# Mutational analysis of a minibinder against molybdopterin synthase

The target is the molybdopterin synthase catalytic subunit from Alphaproteobacteria.

Target sequence: MDEMAHIRVQKAPFDVAQELAALQKKGADIGALVSFTGLVREFDNDRRITKLTLEHYPAMTERQLHAIAAEAETRFSLVHCQVIHRFGPLHPGDPIVLVITAARHRKAAFEGAEFLMDWLKTKAPFWKKEESSNGSQWVAAQESDDLAAQKWTAPTVKPNGH

Starting binder sequence: NLEGLSGEEKIEVYAKRNPEFLSNFEKLMSGEMTKEQFQKAMAKLIEKDPEFFAKYREFYDEAEAERAQ

Here is the predicted structure of the unmutated complex.
């Protein structure tokens, strides 16, 4: 296991508690940790999903994830972040992605995690095959994820009320 | 020539043989495609060139077996 990697892209499941514990040991000035675990959903619209298969291009995926993690660290002044994304065959309820952000204060940790997840949903270069009771097909991301990600693209656009 | 390359190196060399495959990633990252458009483009490419993807998946499986060691 590569405990020093910001980014891991892997078929194997991950252990959220182990990853949190490892990250807690890295920073003397961490005042907040935020974790997000994305799961495979059983239902997508009117389809019951039985299997999800994710594919990607390893060199591209790793390069882009490293770049966006570095941007998140700079933009939100994170002490550290960890992104683990799975690929290959997955089933409903399986963990698919883990994002952990560490910061001095909670606002930065929350905003960093949201930024990374919005990017993952709209830019991470995975393509997917869904198998269901109705058959299997290669599918597309939903437009609502693109709208959530837009709040990070302009220099003057920030979440209000914080 | 793929002889003597690791599975991951084979993927890198082999991917270059399909310019449309690489172009789809470039368009996604530049914003020319949304992720929805990218995934539709990949689905169409899979239908158009199933032999490219079959071989790609062989190298992909090879690379994963090597990482699990």
């Amino acid at each position: 296991m590569d405990e020093m990697a910001h980014i891991r892209v892997q078929k194997a499941p991950f252990d959220v508690a182990q990853e949190l514990a490892a990250l807690q040991k890295k920073g003397a000035d961490i005042g907040a940790l935020v974790s997000f675990t994305g799961l495979v959903r059983e239902f997508d619209n009117d389809r019951r999903i039985t299997k999800l298969t994710l594919e990607h291009y390893p060199a591209m995926t790793e390069r882009q994830l490293h770049a966006i993690a570095a941007e998140a660290e700079t933009r939100f002044s994170l002490v550290h972040c960890q992104v683990i994304h799975r690929f290959g065959p997955l089933h409903p309820g399986d963990p698919i992605v883990l994002v952990i952000t560490a910061a001095r204060h909670r606002k930065a940790a929350f905003e960093g995690a949201e930024f990374l997840m919005d990017w993952l949903k709209t830019k991470a270069p995975f393509w997917k095959k869904e198998e269901s009771s109705n058959g299997s097909q290669w599918v597309a991301a939903q437009e609502s994820d693109d709208l959530a990600a837009q709040k990070w693209t302009a220099p003057t656009v920030k979440p209000n009320g914080h | 020539n793929l002889e003597g390359l690791s599975g991951e190196e084979k993927i890198e060399v082999y991917a270059k043989r399909n310019p449309e495959f690489l172009s789809n990633f470039e368009k996604l990252m530049s914003g020319e495609m949304t992720k929805e458009q990218f995934q539709k483009a990949m689905a169409k490419l899979i239908e158009k060139d199933p032999e490219f993807f079959a071989k790609y998946r062989e190298f992909y499986d090879e690379a994963e077996a090597e990482r699990a060691q």

All structures and binding outcomes described here are computational predictions, and none has been measured.

## Trial 1. Q39→N/Y56→D

Per the model, Q39→N/Y56→D probably impairs recognition of the target severely. In the starting binder, Q39 hydrogen-bonds to the backbone of target F126 and A141, and Y56 to that of target H56. The shorter replacements may not reach these partners, but the mutant cannot be placed reliably, so this remains an inference. The starting design stays the current lead.

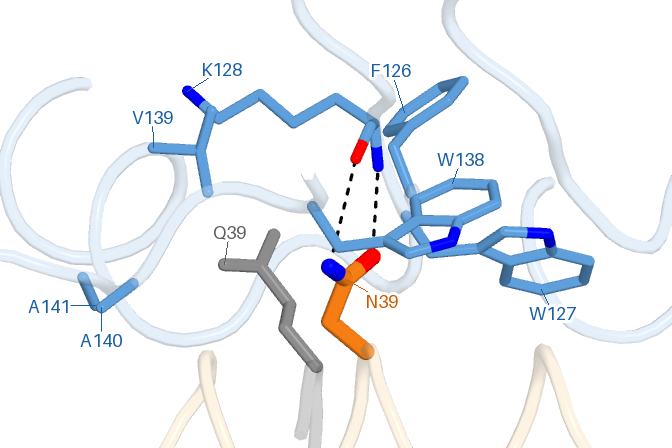
Q39→N near target F126, W127, A140 and A141, with the old side chain gray, the new one orange and target residues blue. Only one of the repeated predictions is pictured each time, with dashes for its possible hydrogen bonds; the text goes by what most predictions agree on, which may be fewer bonds.

## Trial 2. F21→L/R57→V

F21→L/R57→V yields a worse predicted binder. Leucine keeps the contact of binder F21 with target W127 but loses Y57, while valine gives up the salt bridge from binder R57 to target E55. Either reduced aromatic packing or the missing charge pair could be responsible. Neither mutation is kept.

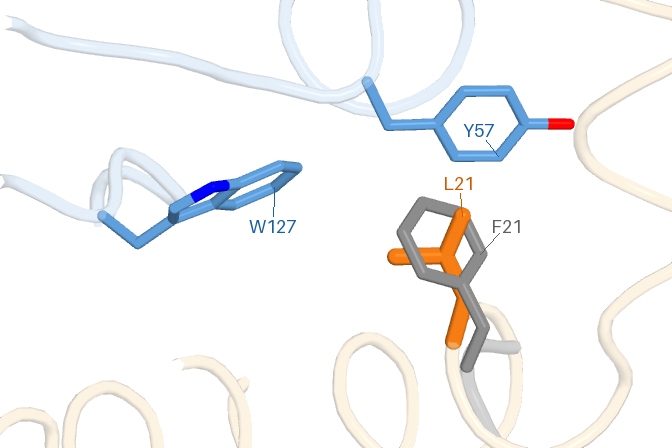
F21→L beside target Y57 and W127.

## Trial 3. G31→Y/E36→W

With the current lead as the baseline, G31→Y/E36→W sharply lowers predicted affinity. The new loop tyrosine lies against target K123 and V157, and the tryptophan retains target A140 while removing a negative charge near E143. However, binder L28 and M29 lose interactions with target K123. The added bulk, or the loss of a flexible glycine, may disturb the fit, and the pair is discarded.

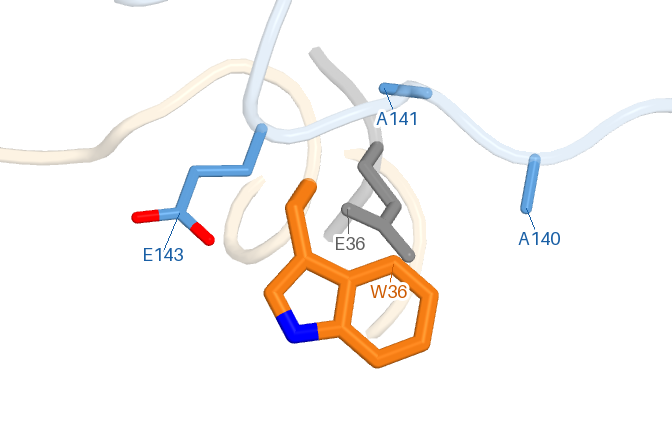
E36→W beside target A140, A141 and E143.

## Trial 4. F25→H

Per the model, F25→H probably enhances recognition of the target. At this helix 2 position, histidine preserves packing against target Y57, M60 and W127 but no longer touches P125. A smaller, more polar ring may suit the site, although no new contact explains the gain. This variant becomes the current lead.

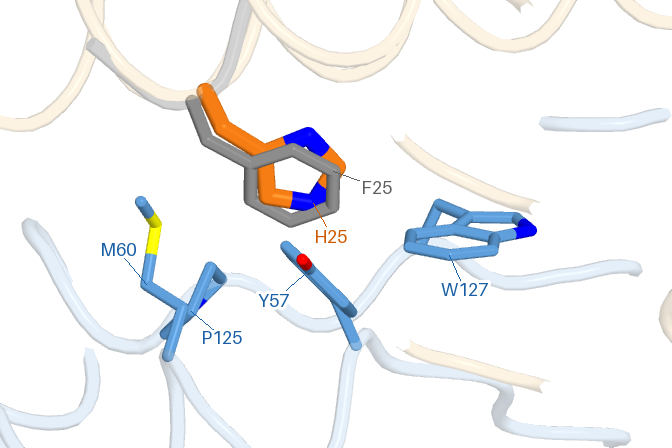
F25→H among target Y57, M60, P125 and W127.

## Trial 5. T34→Y/K35→H

T34→Y/K35→H gives a binder predicted to be worse. Binder K35 hydrogen-bonds to the backbone of target L120 and A124, whereas H35 forms a main-chain bond with target T122 instead. The loop tyrosine adds contact with target K123. Histidine plausibly lacks the reach of lysine, though the two mutations cannot be separated. Both are dropped.

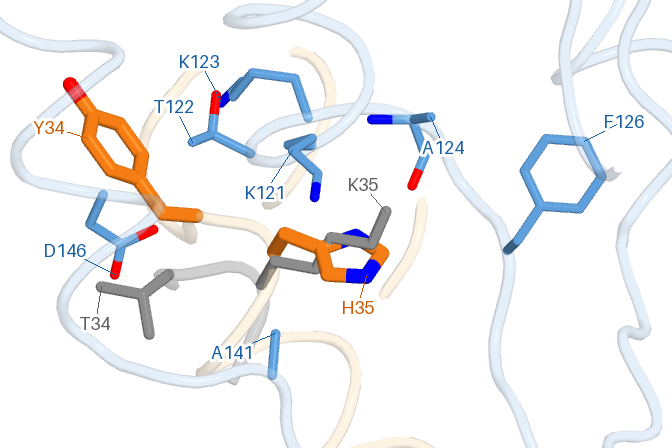
T34→Y/K35→H near target T122, K123, A124 and D146.

## Trial 6. K40→A

Relative to the current lead, K40→A keeps predicted affinity near baseline. The helix 3 lysine rests against target A140, while alanine makes no persistent contact, suggesting that this interaction contributes little. The binder retains K40.

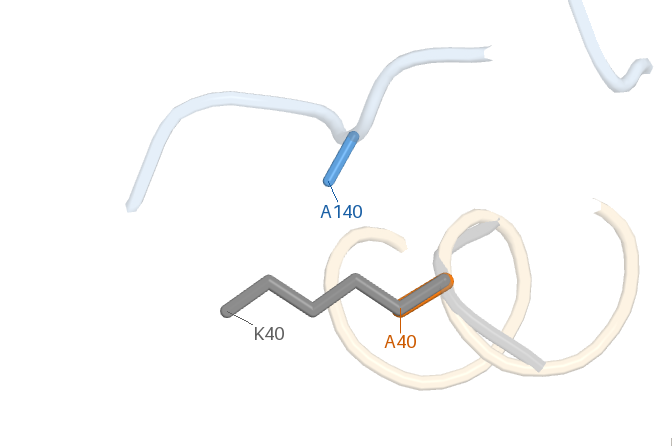
K40→A beside target A140.

## Trial 7. E8→Y

Per the model, E8→Y probably leaves recognition of the target intact. The mutation removes a helix 1 carboxylate near target E62 and sets a ring against target P58. Both changes look chemically favorable, so the contacts do not explain the lack of benefit. It is not adopted.

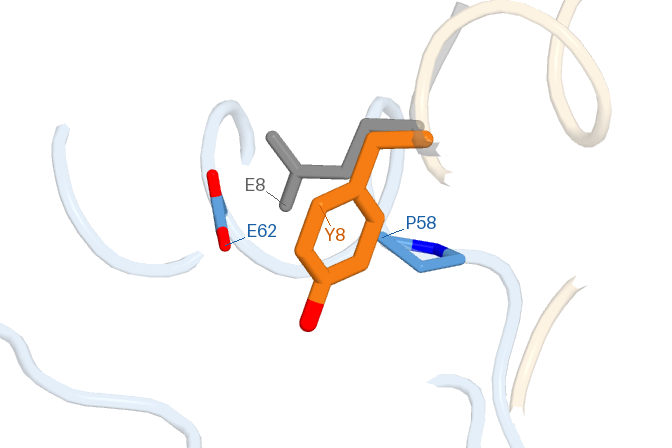
E8→Y near target P58 and E62.

## Trial 8. Y56→H/Y60→V

Y56→H/Y60→V produces a far better predicted binder. On helix 4, the new histidine keeps the hydrogen bond to the backbone of target H56 and the packing against W127, and adds target Y57. The valine retains target F87 and exchanges target H56 for P58.

Further along, binder D61 gains a salt bridge with target K11, and binder E64 a hydrogen bond to its backbone. Replacing two bulky tyrosines may let the helix seat more closely, although neither mutation can be credited alone. Both join F25→H in the current lead.

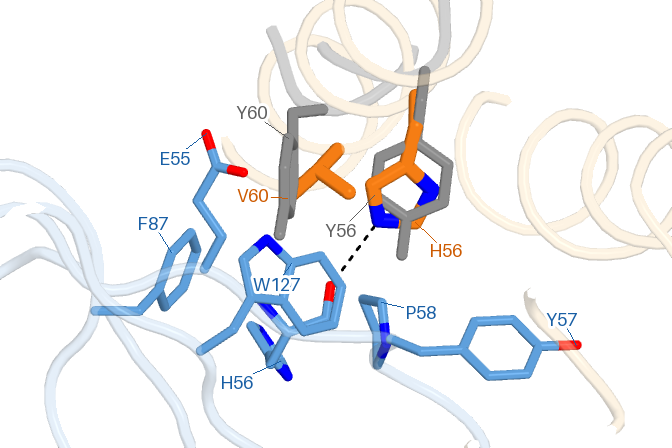
Y56→H/Y60→V against target H56, Y57, P58, F87 and W127.

## Trial 9. V60→E

With the current lead as the baseline, V60→E lowers computed affinity. Glutamate still touches target F87 but loses P58, and binder E12 loses its hydrogen bond and packing with target Y57. A carboxylate probably suits this nonpolar patch less well than valine, which is retained.

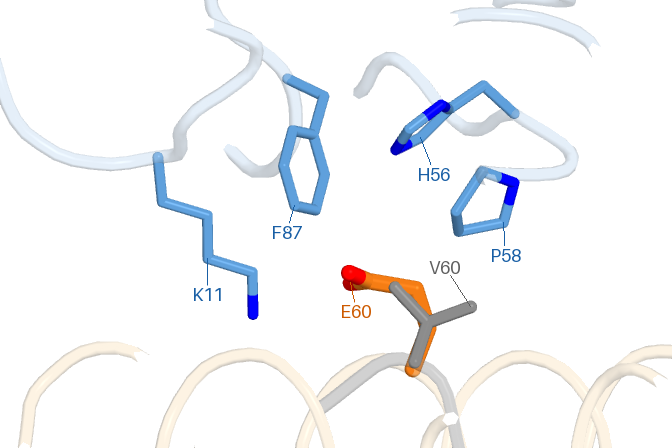
V60→E near target K11, H56, P58 and F87.

## Trial 10. K40→W/A43→F

According to the model, K40→W/A43→F probably leaves recognition unchanged. Binder position 40 shifts from target A140 to D145, and phenylalanine contacts target W138 as alanine did. Binder Q39 gains target K128 but loses A140 and its hydrogen bond to F126. The larger rings seem to rearrange contacts without net benefit and are not carried forward.

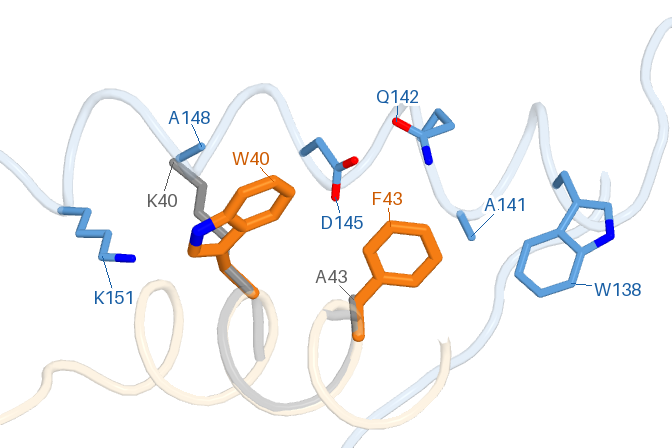
K40→W/A43→F near target W138 and D145, with the old binder superimposed on the new pose.

## Trial 11. L28→M

L28→M brings essentially no change in predicted binding. Methionine covers target K123 and P125 as leucine does, although the backbone hydrogen bond to K123 disappears. Nonpolar packing may therefore matter more than that bond at this helix 2 position. Leucine stays.

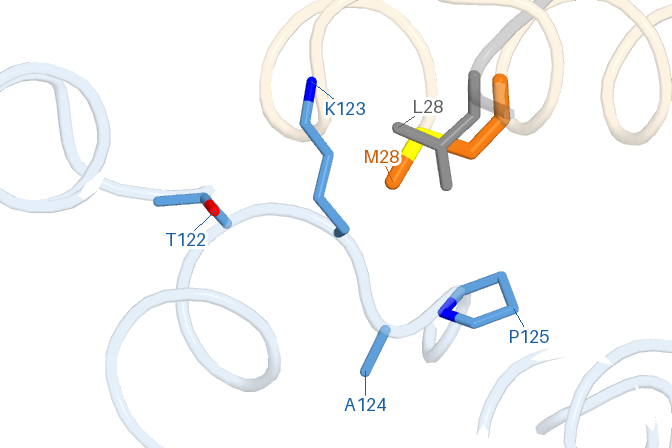
L28→M beside target K123 and P125.

## Trial 12. I11→V

Against the current lead, I11→V holds modelled affinity near baseline. The shorter helix 1 side chain keeps target Y57 and releases P58, a contact that appears dispensable from this position. The current lead is unchanged.

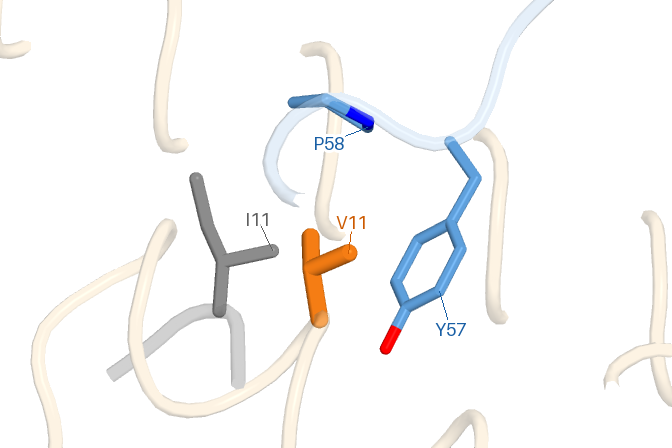
I11→V beside target Y57 and P58.

## Trial 13. L28→A/F38→V

Per the model, L28→A/F38→V probably causes a large loss of recognition. Binder L28 and F38 together cover target K123, P125 and W127, and neither smaller residue maintains a contact. Binder M29 also loses target P125, and binder A43 loses target W138. The pair likely leaves a hydrophobic surface underpacked and is rejected.

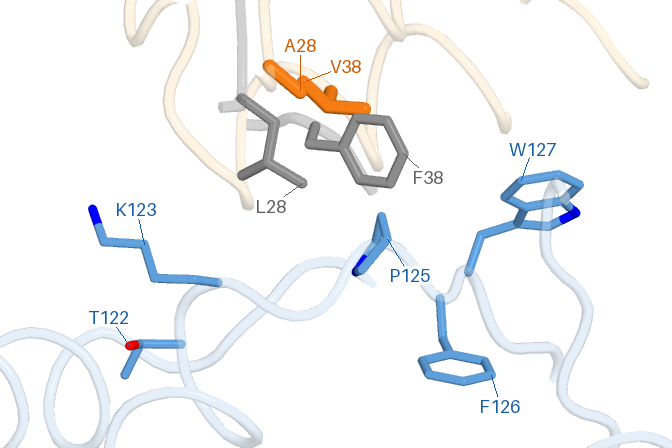
L28→A/F38→V near target K123, P125 and W127.

## Trial 14. I11→L

I11→L makes no appreciable difference to predicted binding. Leucine keeps target P58 and loses Y57, the reverse of valine, and binder E12 also stops packing against Y57. The position seems tolerant of similar aliphatic residues. Isoleucine is retained.

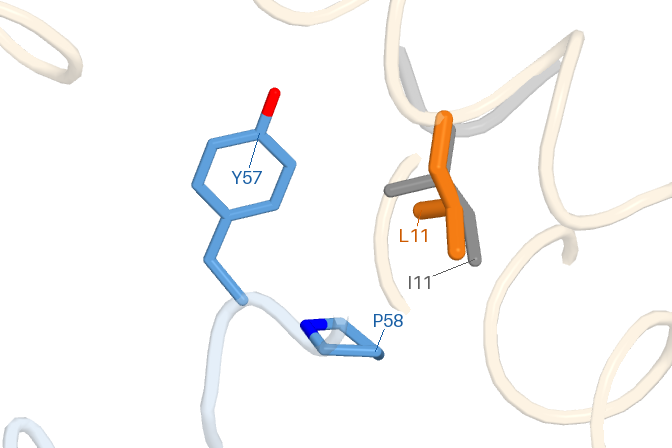
I11→L beside target Y57 and P58.

## Trial 15. I46→V

With the current lead as the baseline, I46→V keeps expected affinity about level. Valine still reaches target W138 from helix 3, so the extra carbon of isoleucine appears unnecessary. The mutation is not adopted.

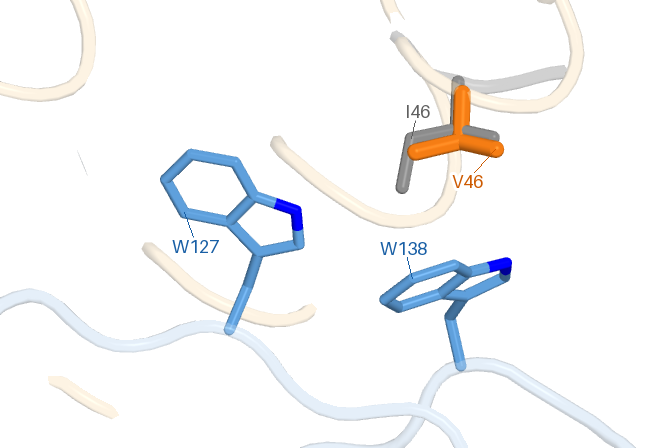
I46→V near target W127 and W138.

## Trial 16. L28→A/I46→K

Per the model, L28→A/I46→K probably impairs recognition of the target. Alanine again loses target K123 and P125, while lysine trades packing against target W138 for a salt bridge with E55. Binder A43 also separates from W138. The new charge pair apparently cannot offset the lost packing. L28→A is shared with trial 13 but is not tested alone, so its share of the loss is uncertain. Neither mutation is kept.

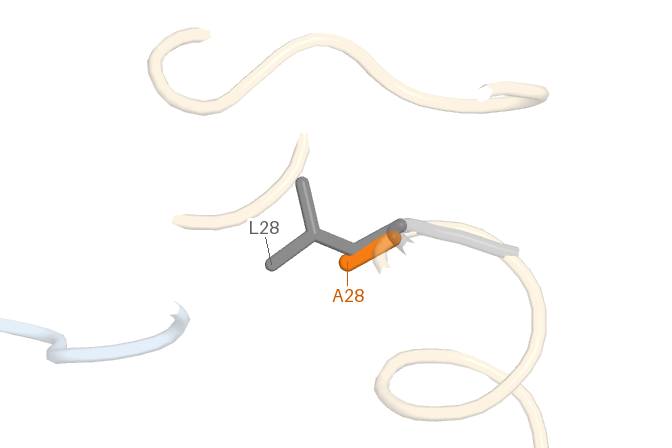
L28→A, with the old binder superimposed on the new pose and no target residue near enough to draw.

## Trial 17. E36→D/E64→F

E36→D/E64→F leaves predicted binding about the same. Aspartate loses target A140 and only grazes A141. Phenylalanine gives up the interactions of binder E64 with target K11, keeps F87 and adds target H56 and P58. New packing may compensate for the lost hydrogen bond, and the current lead stands.

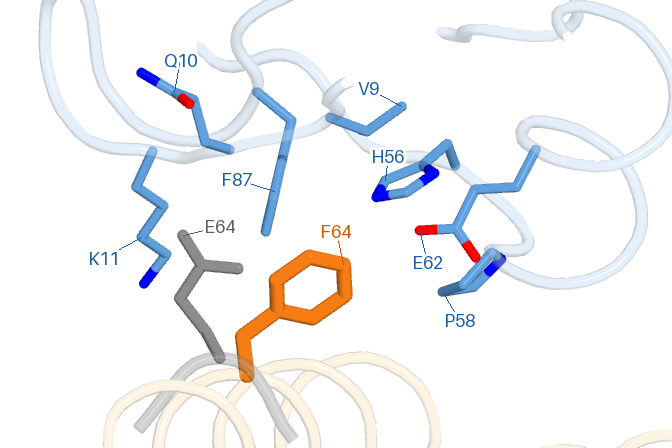
E64→F near target K11, H56, P58 and F87.

## Final design and target preferences

The best design carries F25→H/Y56→H/Y60→V. Its interface is modelled with confidence, and it is predicted to bind far better than the starting design.

Final binder sequence: NLEGLSGEEKIEVYAKRNPEFLSNHEKLMSGEMTKEQFQKAMAKLIEKDPEFFAKHREFVDEAEAERAQ

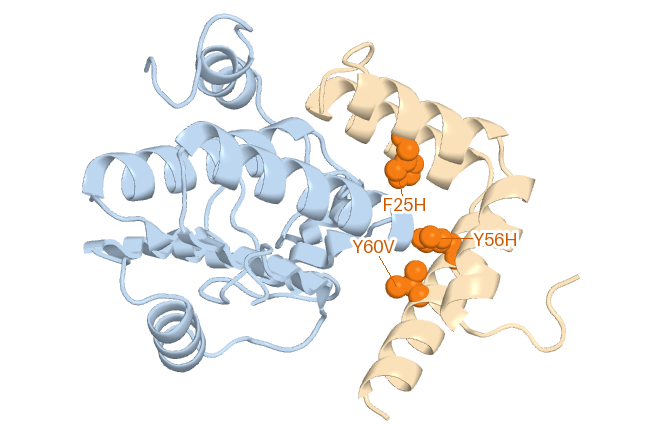
The final complex, with the target pale blue, the binder pale orange and side chains that differ from the start shown as orange spheres.

The predictions favor substantial nonpolar side chains over target Y57, P125 and W127, supplied by binder F21, F38 and leucine or methionine at 28. They prefer histidine to phenylalanine at binder position 25, and histidine at 56 with valine at 60 to two tyrosines. Around this core, the favored designs keep long polar residues: binder K35 and Q39 reach the target backbone, while binder R57, D61 and R67 pair with target E55, K11 and E62, respectively.

Binder positions 8, 11 and 40 tolerate the substitutions tried, as does 46 with valine. The predictions disfavor glutamate at binder position 60. On the evidence of paired mutations only, they also argue against shrinking the nonpolar core, replacing the polar anchors at 35, 39 and 57 with shorter residues, placing aspartate at 56 or lysine at 46, and adding large rings at 31 and 36.